A minibinder against a Yoonia beta/gamma crystallin

The surface this binder covers, on a beta/gamma crystallin from Yoonia, is a patch of beta strands rich in aromatic and aliphatic side chains, bordered by loops carrying polar and acidic groups. The 63-residue binder lays its second helix across the strands, with its first helix alongside and its third mostly away from the interface. All structures and binding outcomes here come from computer prediction, not from experiment.

Target sequence, possibly one domain of the protein: MLKILLCLMVFASPALAQEPMNATQFETYVEGRTITFLYPGGSTGTESYLTNRRVMWSSQEGICLYGVWYASKGDICFRYDHDPIPKCWRVYLEPDGMRSIFTNNPPYTEIYEMRDRTDPLICHDLNS

Starting binder: DDGLTPEERELLEEVLERAVARGLTKDSLEPLRIMFGSSPEGEAAFDRRFERVARRRERRRAR

Here is the predicted structure of the unmutated complex.
Amino acid sequence: MLKILLCLMVFASPALAQEPMNATQFETYVEGRTITFLYPGGSTGTESYLTNRRVMWSSQEGICLYGVWYASKGDICFRYDHDPIPKCWRVYLEPDGMRSIFTNNPPYTEIYEMRDRTDPLICHDLNS
Amino acid sequence: DDGLTPEERELLEEVLERAVARGLTKDSLEPLRIMFGSSPEGEAAFDRRFERVARRRERRRAR
């Protein structure tokens, strides 16, 4: 009797569908942080999340772009000052960090939070 | 029409010159392709611009 009950209690976890992060979950997770994302091929992009949903983004080349984020239809969308078309991501929080899927167009690129990266955002426009 | 202002196009050209100077390959450009490409057509235009910049640099170095 006890053995049967223990077996039944364990079986359901892998079948649960993971929901994407909503605006409140995303804001709570990211605000005040600088997060580096790993792209296919091993390149990275780094985003600083400021107050009022403002963002600063830089690639490995050290060019900085500015924008805002907002939630739309289950996505987290970024509107950068250089491009009127928003960049939208379906964002899932996993044990190892965020997994984000680009939803604008194929091939629906997936990027991953690099939790071991705490480096500040770097812009190569200034002499030291 | 790529949807970029003249200033934004100049920014993209500068970014691509830096990438080519560092020897980055097309596989390393995905963050920038997403950031500056706004559609499949925009991404194709990004790739053509990268190839043009890379070819221009090769010509300068081959002299």

Each round changes the binder and compares the result with the working design, the best so far, which is initially the starting binder.

Round 1. Problem: What does p.Glu8Arg + p.Leu11Val + p.Leu32Phe do? Solution: The variant is expected to be a weaker binder and is dropped. Originally, Glu8 and Leu11 in the first helix touch the target's His82 and Ile63, while Leu32 in the second rests on its Trp57 and Ser59. The variant cannot be placed reliably, so there are no new contacts to explain the loss.

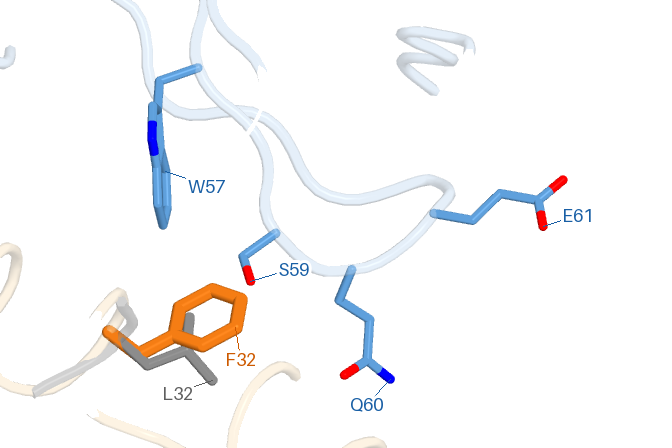
The p.Leu32Phe site near target Trp57, Ser59 and Glu61, with the old side chain gray, the new one orange and target residues blue. In every panel, a dashed line is a polar contact in that particular model; the text follows the consensus of the predictions, so the two can differ.

Round 2. Problem: How does p.Glu14Ile + p.Ser28Lys + p.Ile34Val fare? Solution: A stronger binder is expected, and it becomes the working design. Loop residue Ser28 only grazes the target, whereas Lys28 hydrogen-bonds to the backbone of target Gly41 and, through its own backbone, to Ser43. Val34 keeps isoleucine's packing against the target's Tyr39, Trp89, Phe102 and Thr109, and Ile14 hardly reaches the surface. The new loop bonds may help, but the changes share the credit.

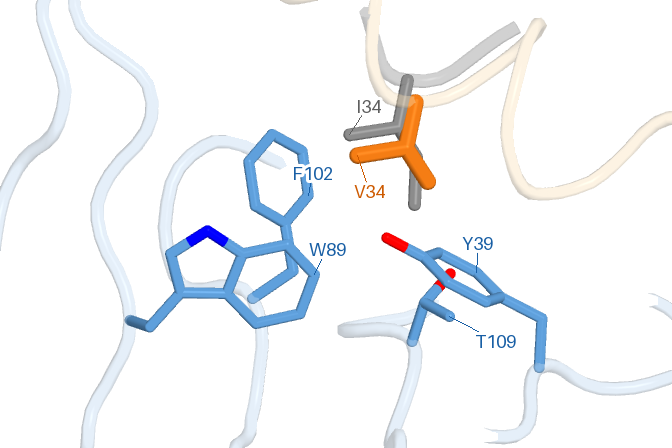
The p.Ile34Val site with target Tyr39, Trp89, Phe102 and Thr109.

Round 3. Problem: What follows from p.Met35Leu alone? Solution: This is expected to be a much weaker binder, and methionine stays. From the second helix, Met35 nestles among the target's Trp57, Leu65, Tyr80 and Lys87; with leucine, no dependable pose emerges. Both residues are hydrophobic, so shape probably matters: leucine is shorter, with an aliphatic fork where methionine has a slender, flexible chain.

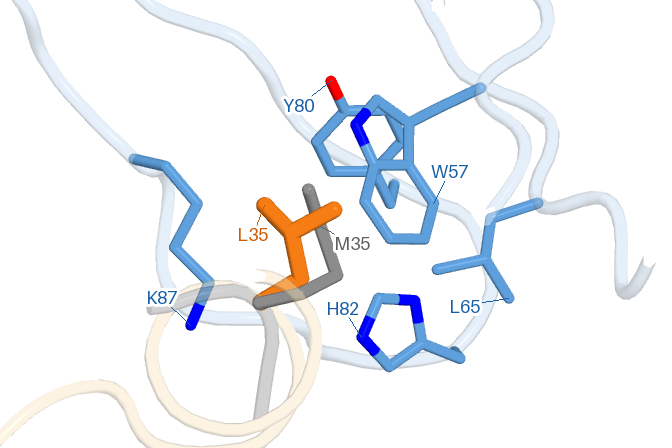
The p.Met35Leu site with target Trp57, Leu65, Tyr80 and Lys87.

Round 4. Problem: Where does p.Glu8Gln + p.Leu24Lys lead? Solution: It gives what is expected to be a stronger binder, now the working design. Glu8 sits close to the like charge of target Asp83; neutral Gln8 removes that repulsion and hydrogen-bonds to the backbone of target His82. In the loop, Leu24 has no lasting contact, but Lys24 forms a salt bridge with target Glu61. Both changes plausibly suit this acidic rim.

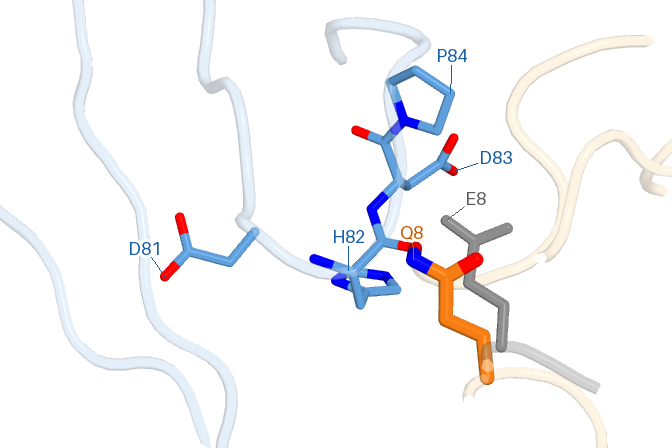
The p.Glu8Gln site with target His82 and Asp83.

Round 5. Problem: What about p.Arg22Ile + p.Lys28Ala + p.Met35Ala? Solution: Expect a weaker binder; the working design stands. Ala35 still touches the target's Trp57 but no longer packs against its Leu65, Tyr80, His82 or Lys87, presumably leaving a hollow. Ala28 gives up the bond to target Gly41. Binder position 22 makes no sustained contact either way, so the other changes are likelier causes.

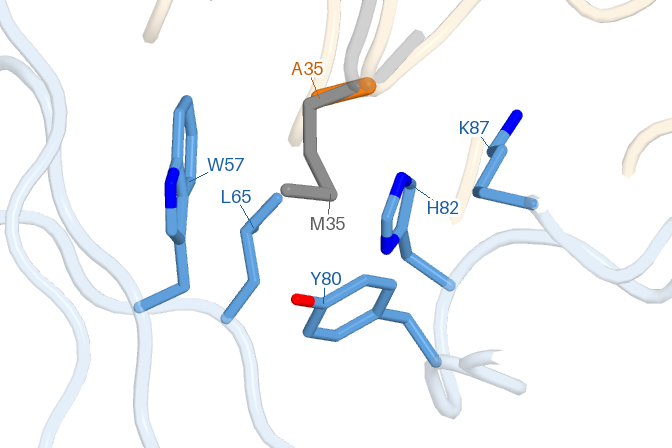
The p.Met35Ala site with target Trp57, Leu65, Tyr80 and His82.

Round 6. Problem: What is the effect of p.Pro31Trp? Solution: A far weaker binder is expected, so proline remains. Early in the second helix, Pro31 fits against the target's Tyr39, Ser43, Thr44 and Trp57. Tryptophan keeps Tyr39 and Trp57 and reaches Ser59, but loses Ser43 and Thr44, while the binder's Leu32 comes off the target's Trp57 and Ser59. The large ring seems to disturb how the helix sits.

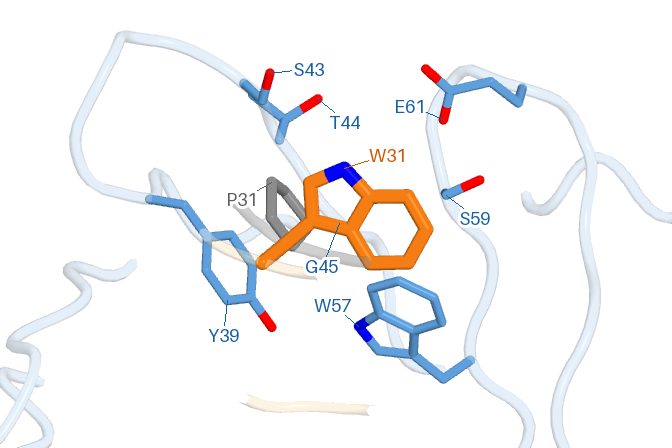
The p.Pro31Trp site with target Tyr39, Ser43, Thr44 and Trp57.

Round 7. Problem: How does p.Glu30Met + p.Leu32Phe compare? Solution: The pair is expected to make a weaker binder and is set aside. Glu30 packs against the target's Tyr39 and Pro40, which Met30 merely brushes. Phe32 trades contact with target Trp57 for Ile63. Either change could loosen the second helix, although Phe32 also appears in the unsuccessful round 1.

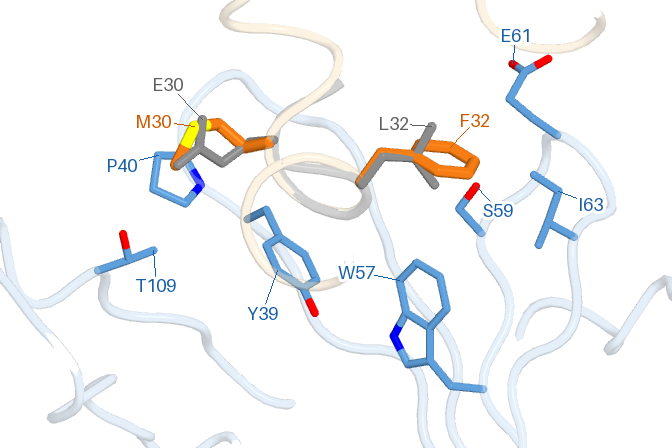
The p.Glu30Met + p.Leu32Phe sites with target Tyr39, Pro40, Trp57 and Ile63.

Round 8. Problem: What comes of p.Lys28Thr + p.Met35Ile? Solution: The result, expected to be a much weaker binder, is not kept. Thr28 retains the backbone bond to target Ser43 but loses the bond to Gly41. Ile35 keeps most of methionine's partners, apart from packing on target His82. Branched isoleucine may fit awkwardly, as leucine seems to, but its effect cannot be separated from the loop change.

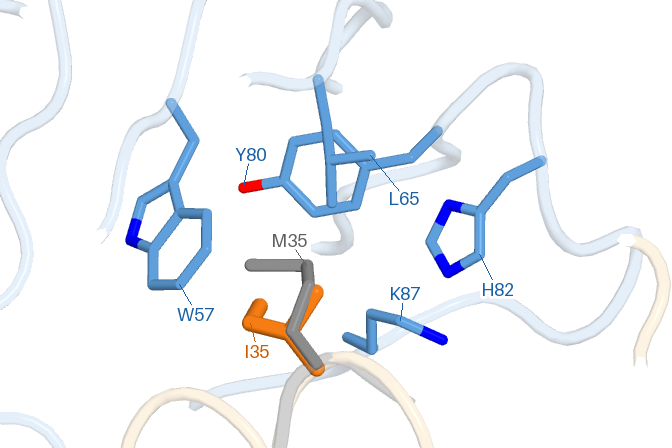
The p.Met35Ile site with target Trp57, Leu65, Tyr80 and His82.

Round 9. Problem: What happens with p.Glu7Ile + p.Ser38Leu? Solution: The variant is expected to be a stronger binder and takes over as the working design. Just past the second helix, Ser38 hydrogen-bonds to the target's Asp83 and Lys87. Leu38 gives up those bonds and packs against target Phe102, so covering an aromatic ring may be worth more here. Binder position 7 has no persistent contact before or after, though it could contribute indirectly.

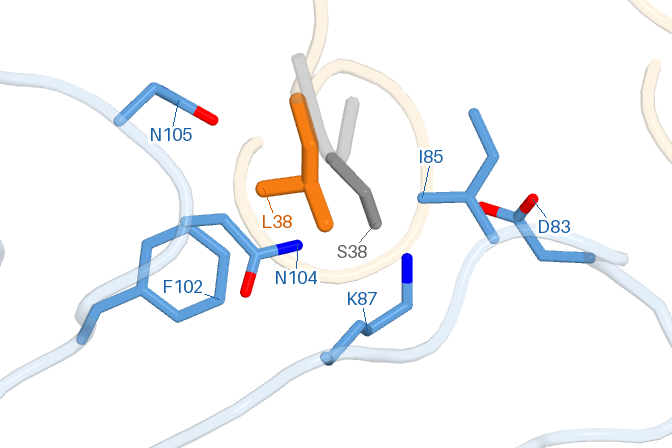
The p.Ser38Leu site with target Asp83, Lys87 and Phe102.

Round 10. Problem: How does p.Val15Ala + p.Lys26Leu + p.Glu30Ala + p.Arg57Met turn out? Solution: The working design takes on all four, as they are expected to give a stronger binder. Ala15 still touches target Ile63. Ala30 stays against the target's Tyr39 and Pro40 but loses Thr109, which the binder's Val34 now contacts. Binder positions 26 and 57 stay clear of the target. Smaller side chains might let the helices settle, but the contacts offer no clear explanation.

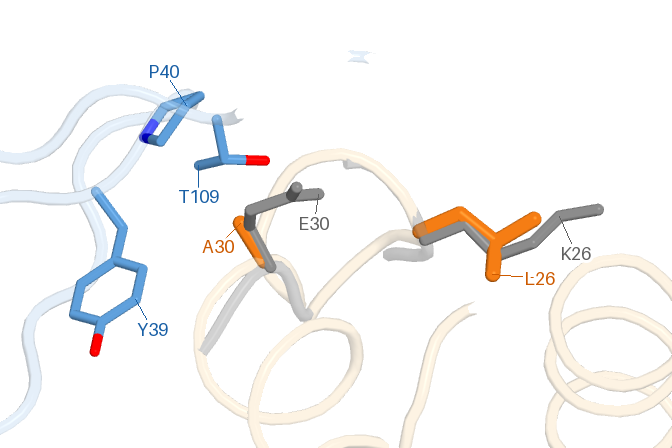
The p.Glu30Ala + p.Lys26Leu sites with target Tyr39, Pro40 and Thr109.

Round 11. Problem: What does p.Gly37Ala do by itself? Solution: It is expected to yield a stronger binder and joins the working design. Neither residue holds a contact with the target, although the binder's neighboring Leu38 gains packing on target Lys87. Alanine restricts the backbone more than glycine, so it may steady the loop after the second helix.

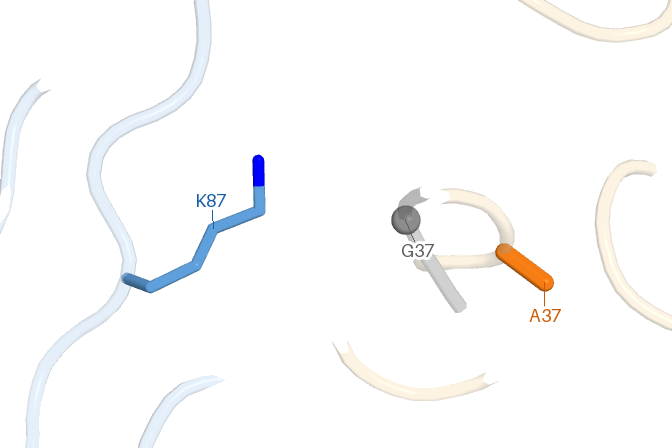
The p.Gly37Ala site with target Lys87.

Round 12. Problem: What should we make of p.Ala15Asn + p.Asp27Gln + p.Met35Arg + p.Leu38His? Solution: This variant is expected to be a far weaker binder and is discarded. The prediction finds no trustworthy placement for it. Met35 and Leu38 both pack against target Lys87, and arginine would bring a like charge into that largely hydrophobic site. That is a plausible cause, but any of the four changes may contribute.

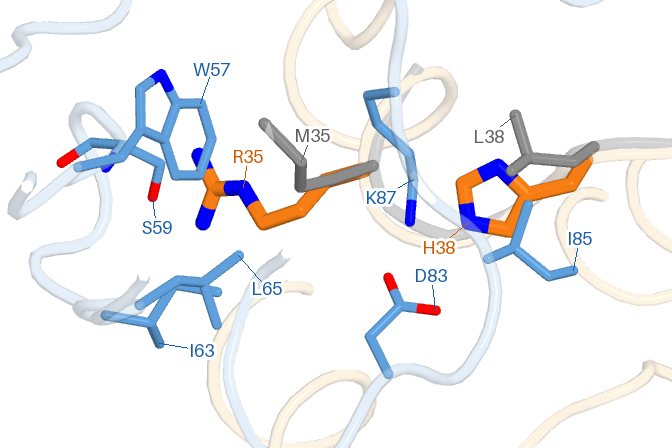
The p.Met35Arg + p.Leu38His sites, laid onto the earlier design's pose, with target Trp57, Leu65, Ile85 and Lys87.

Round 13. Problem: And p.Thr5Ser + p.Val34Asp + p.Leu38Ile? Solution: A weaker binder is expected, leaving the working design in place. Asp34 hydrogen-bonds to target Thr109 but loses valine's packing on Tyr39 and Trp89, and a carboxylate probably suits this aromatic patch poorly. Ser5 loses threonine's bond to the backbone of target His82, and Ile38 no longer touches target Lys87, so the blame may be shared.

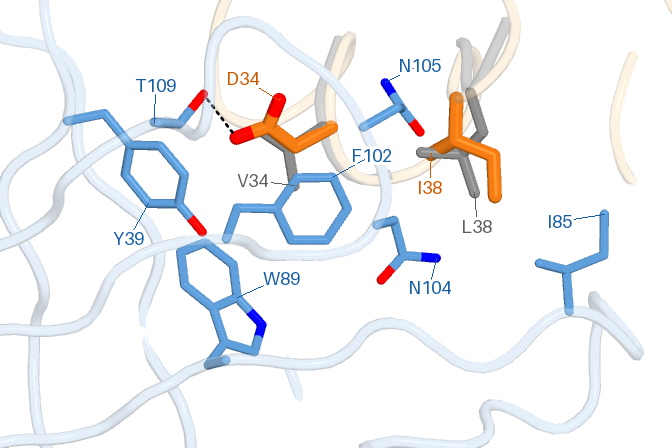
The p.Val34Asp + p.Leu38Ile sites with target Tyr39, Ile85, Trp89 and Phe102.

Round 14. Problem: What results from p.Asp27Gly + p.Met35Phe + p.Leu38Met + p.Phe50Tyr? Solution: It is expected to be a comparable binder, and the working design stays. Phe35 packs against the same target residues as methionine, while Met38 keeps leucine's partners and adds target Asn104. Binder positions 27 and 50 contribute little or no contact. A flat ring apparently fits where branched aliphatic chains struggle, unless the accompanying changes mask a cost.

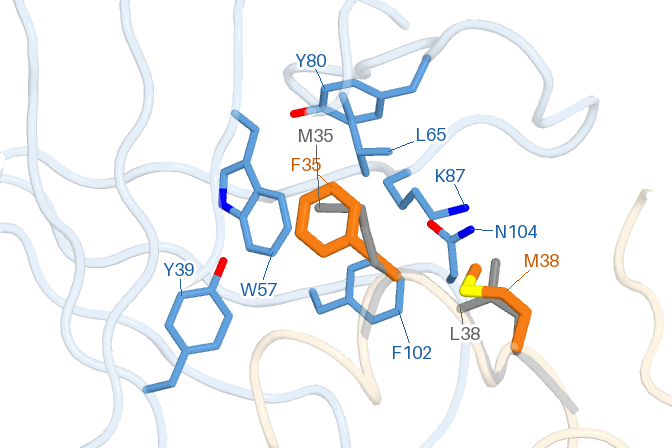
The p.Met35Phe + p.Leu38Met sites with target Trp57, Leu65, Tyr80 and Phe102.

Round 15. Problem: What does restoring two original residues, p.Gln8Glu + p.Ala15Val, do? Solution: The variant is expected to be a weaker binder and goes no further. Gln8 by now hydrogen-bonds to target Asp83; Glu8 replaces that bond with a meeting of negative charges. Val15 touches the target's Glu61 and Ile63 just as alanine does. Repulsion is the likelier explanation, consistent with round 4.

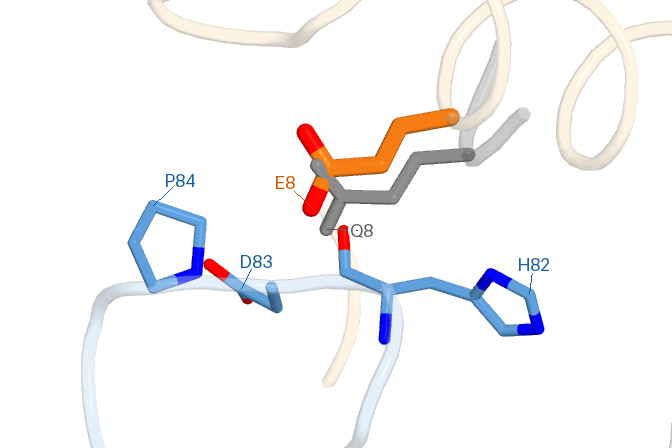
The p.Gln8Glu site with target His82 and Asp83.

Round 16. Problem: How does p.Ala19Ile + p.Asp27Glu perform? Solution: Expect a much weaker binder; neither change is kept. Ile19, like alanine, rests on target Glu61, and Glu27, like aspartate, only skims the target's Pro40 and Gly41. Elsewhere, the binder's Ala15 loses target Glu61 and its Lys24 loses a bond to target Ser43. Isoleucine may crowd the first helix, but these contacts hardly explain so large a loss.

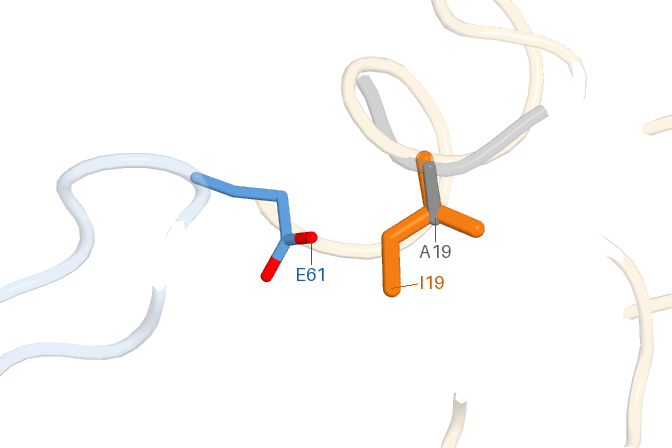
The p.Ala19Ile site with target Glu61.

Round 17. Problem: Where does p.Arg22His + p.Asp27Tyr + p.Val34Met leave us? Solution: With what is expected to be a far weaker binder, so the working design holds. Arg22 now hydrogen-bonds to the backbone of target Gln60, a bond the shorter histidine loses. Tyr27 packs on target Gly41, and Met34 keeps all of valine's partners. The binder's Thr5 and Gln8 also lose their existing bonds, hinting at a shifted pose without identifying a cause.

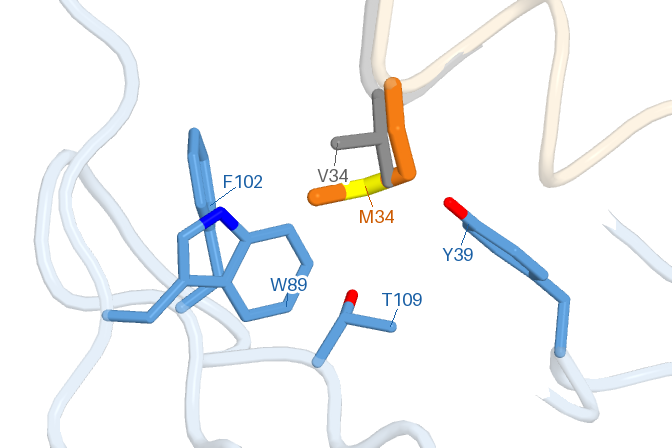
The p.Val34Met site with target Tyr39, Trp89, Phe102 and Thr109.

Round 18. Problem: What is the outcome of p.Lys28Val + p.Leu32Thr? Solution: This too is expected to be a much weaker binder and is dropped. Val28 loses the bond to target Gly41, as alanine and threonine do at this position. Small, polar Thr32 abandons leucine's packing on target Ile63 and only grazes Ser59 and Glu61. Both losses probably matter, though neither is tested alone.

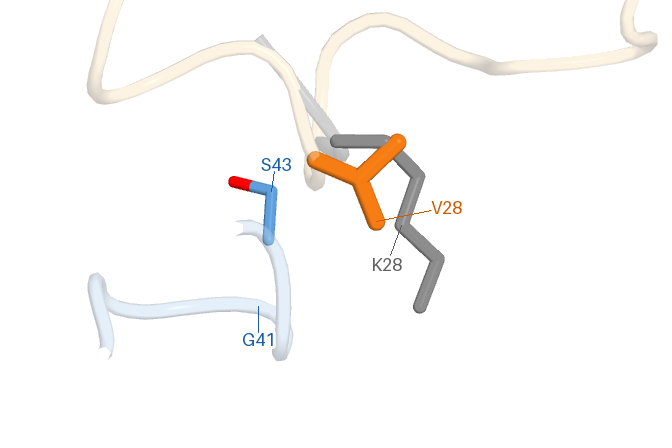
The p.Lys28Val site with target Gly41 and Ser43.

Round 19. Problem: What about p.Arg18Asn? Solution: It is expected to be an equally good binder, roughly speaking, and arginine stays. From the first helix, asparagine keeps the packing and the hydrogen bond to the backbone of target Glu61, losing contact with target His124. This suggests that arginine's charge and length are dispensable here.

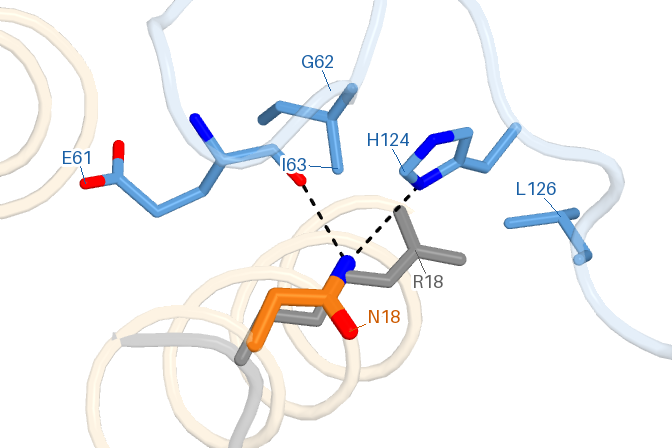
The p.Arg18Asn site with target Glu61 and His124.

The best design overall is the one from round 11, carrying the changes of rounds 2, 4, 9, 10 and 11. It has a confidently predicted interface and is expected to be a much stronger binder than the start.

Final binder: DDGLTPIQRELLEIALERAVARGKTLDKLAPLRVMFALSPEGEAAFDRRFERVARRMERRRAR

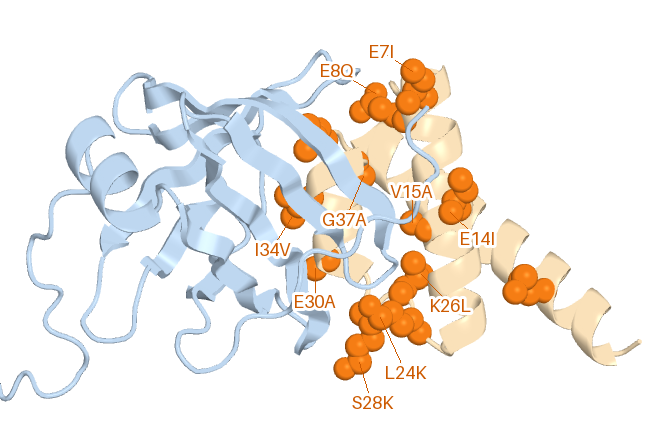
The whole final complex, with the target pale blue, the binder pale orange and side chains that differ from the start as orange spheres.

What does this target want? The predictions favor a closely fitted hydrophobic second helix. Binder Pro31 belongs against the target's Tyr39 and Trp57, and Val34 against its Tyr39, Trp89 and Phe102. Position 35 needs methionine, or perhaps phenylalanine, to fill the site lined by target Trp57, Leu65 and Tyr80. Leucine suits position 32, and leucine or possibly methionine suits position 38, with alanine preferred to glycine at 37.

Around the rim, the predictions favor neutral Gln8 beside target Asp83, Lys24 paired with target Glu61, and Lys28 reaching the backbone of target Gly41, with alanines at binder positions 15, 19 and 30. They argue most directly against leucine at 35 and tryptophan at 31. With less certainty, because the changes come in groups, they also disfavor charge at 34 or 35, isoleucine or alanine at 35, phenylalanine or threonine at 32, short side chains at 28 and an acid at 8.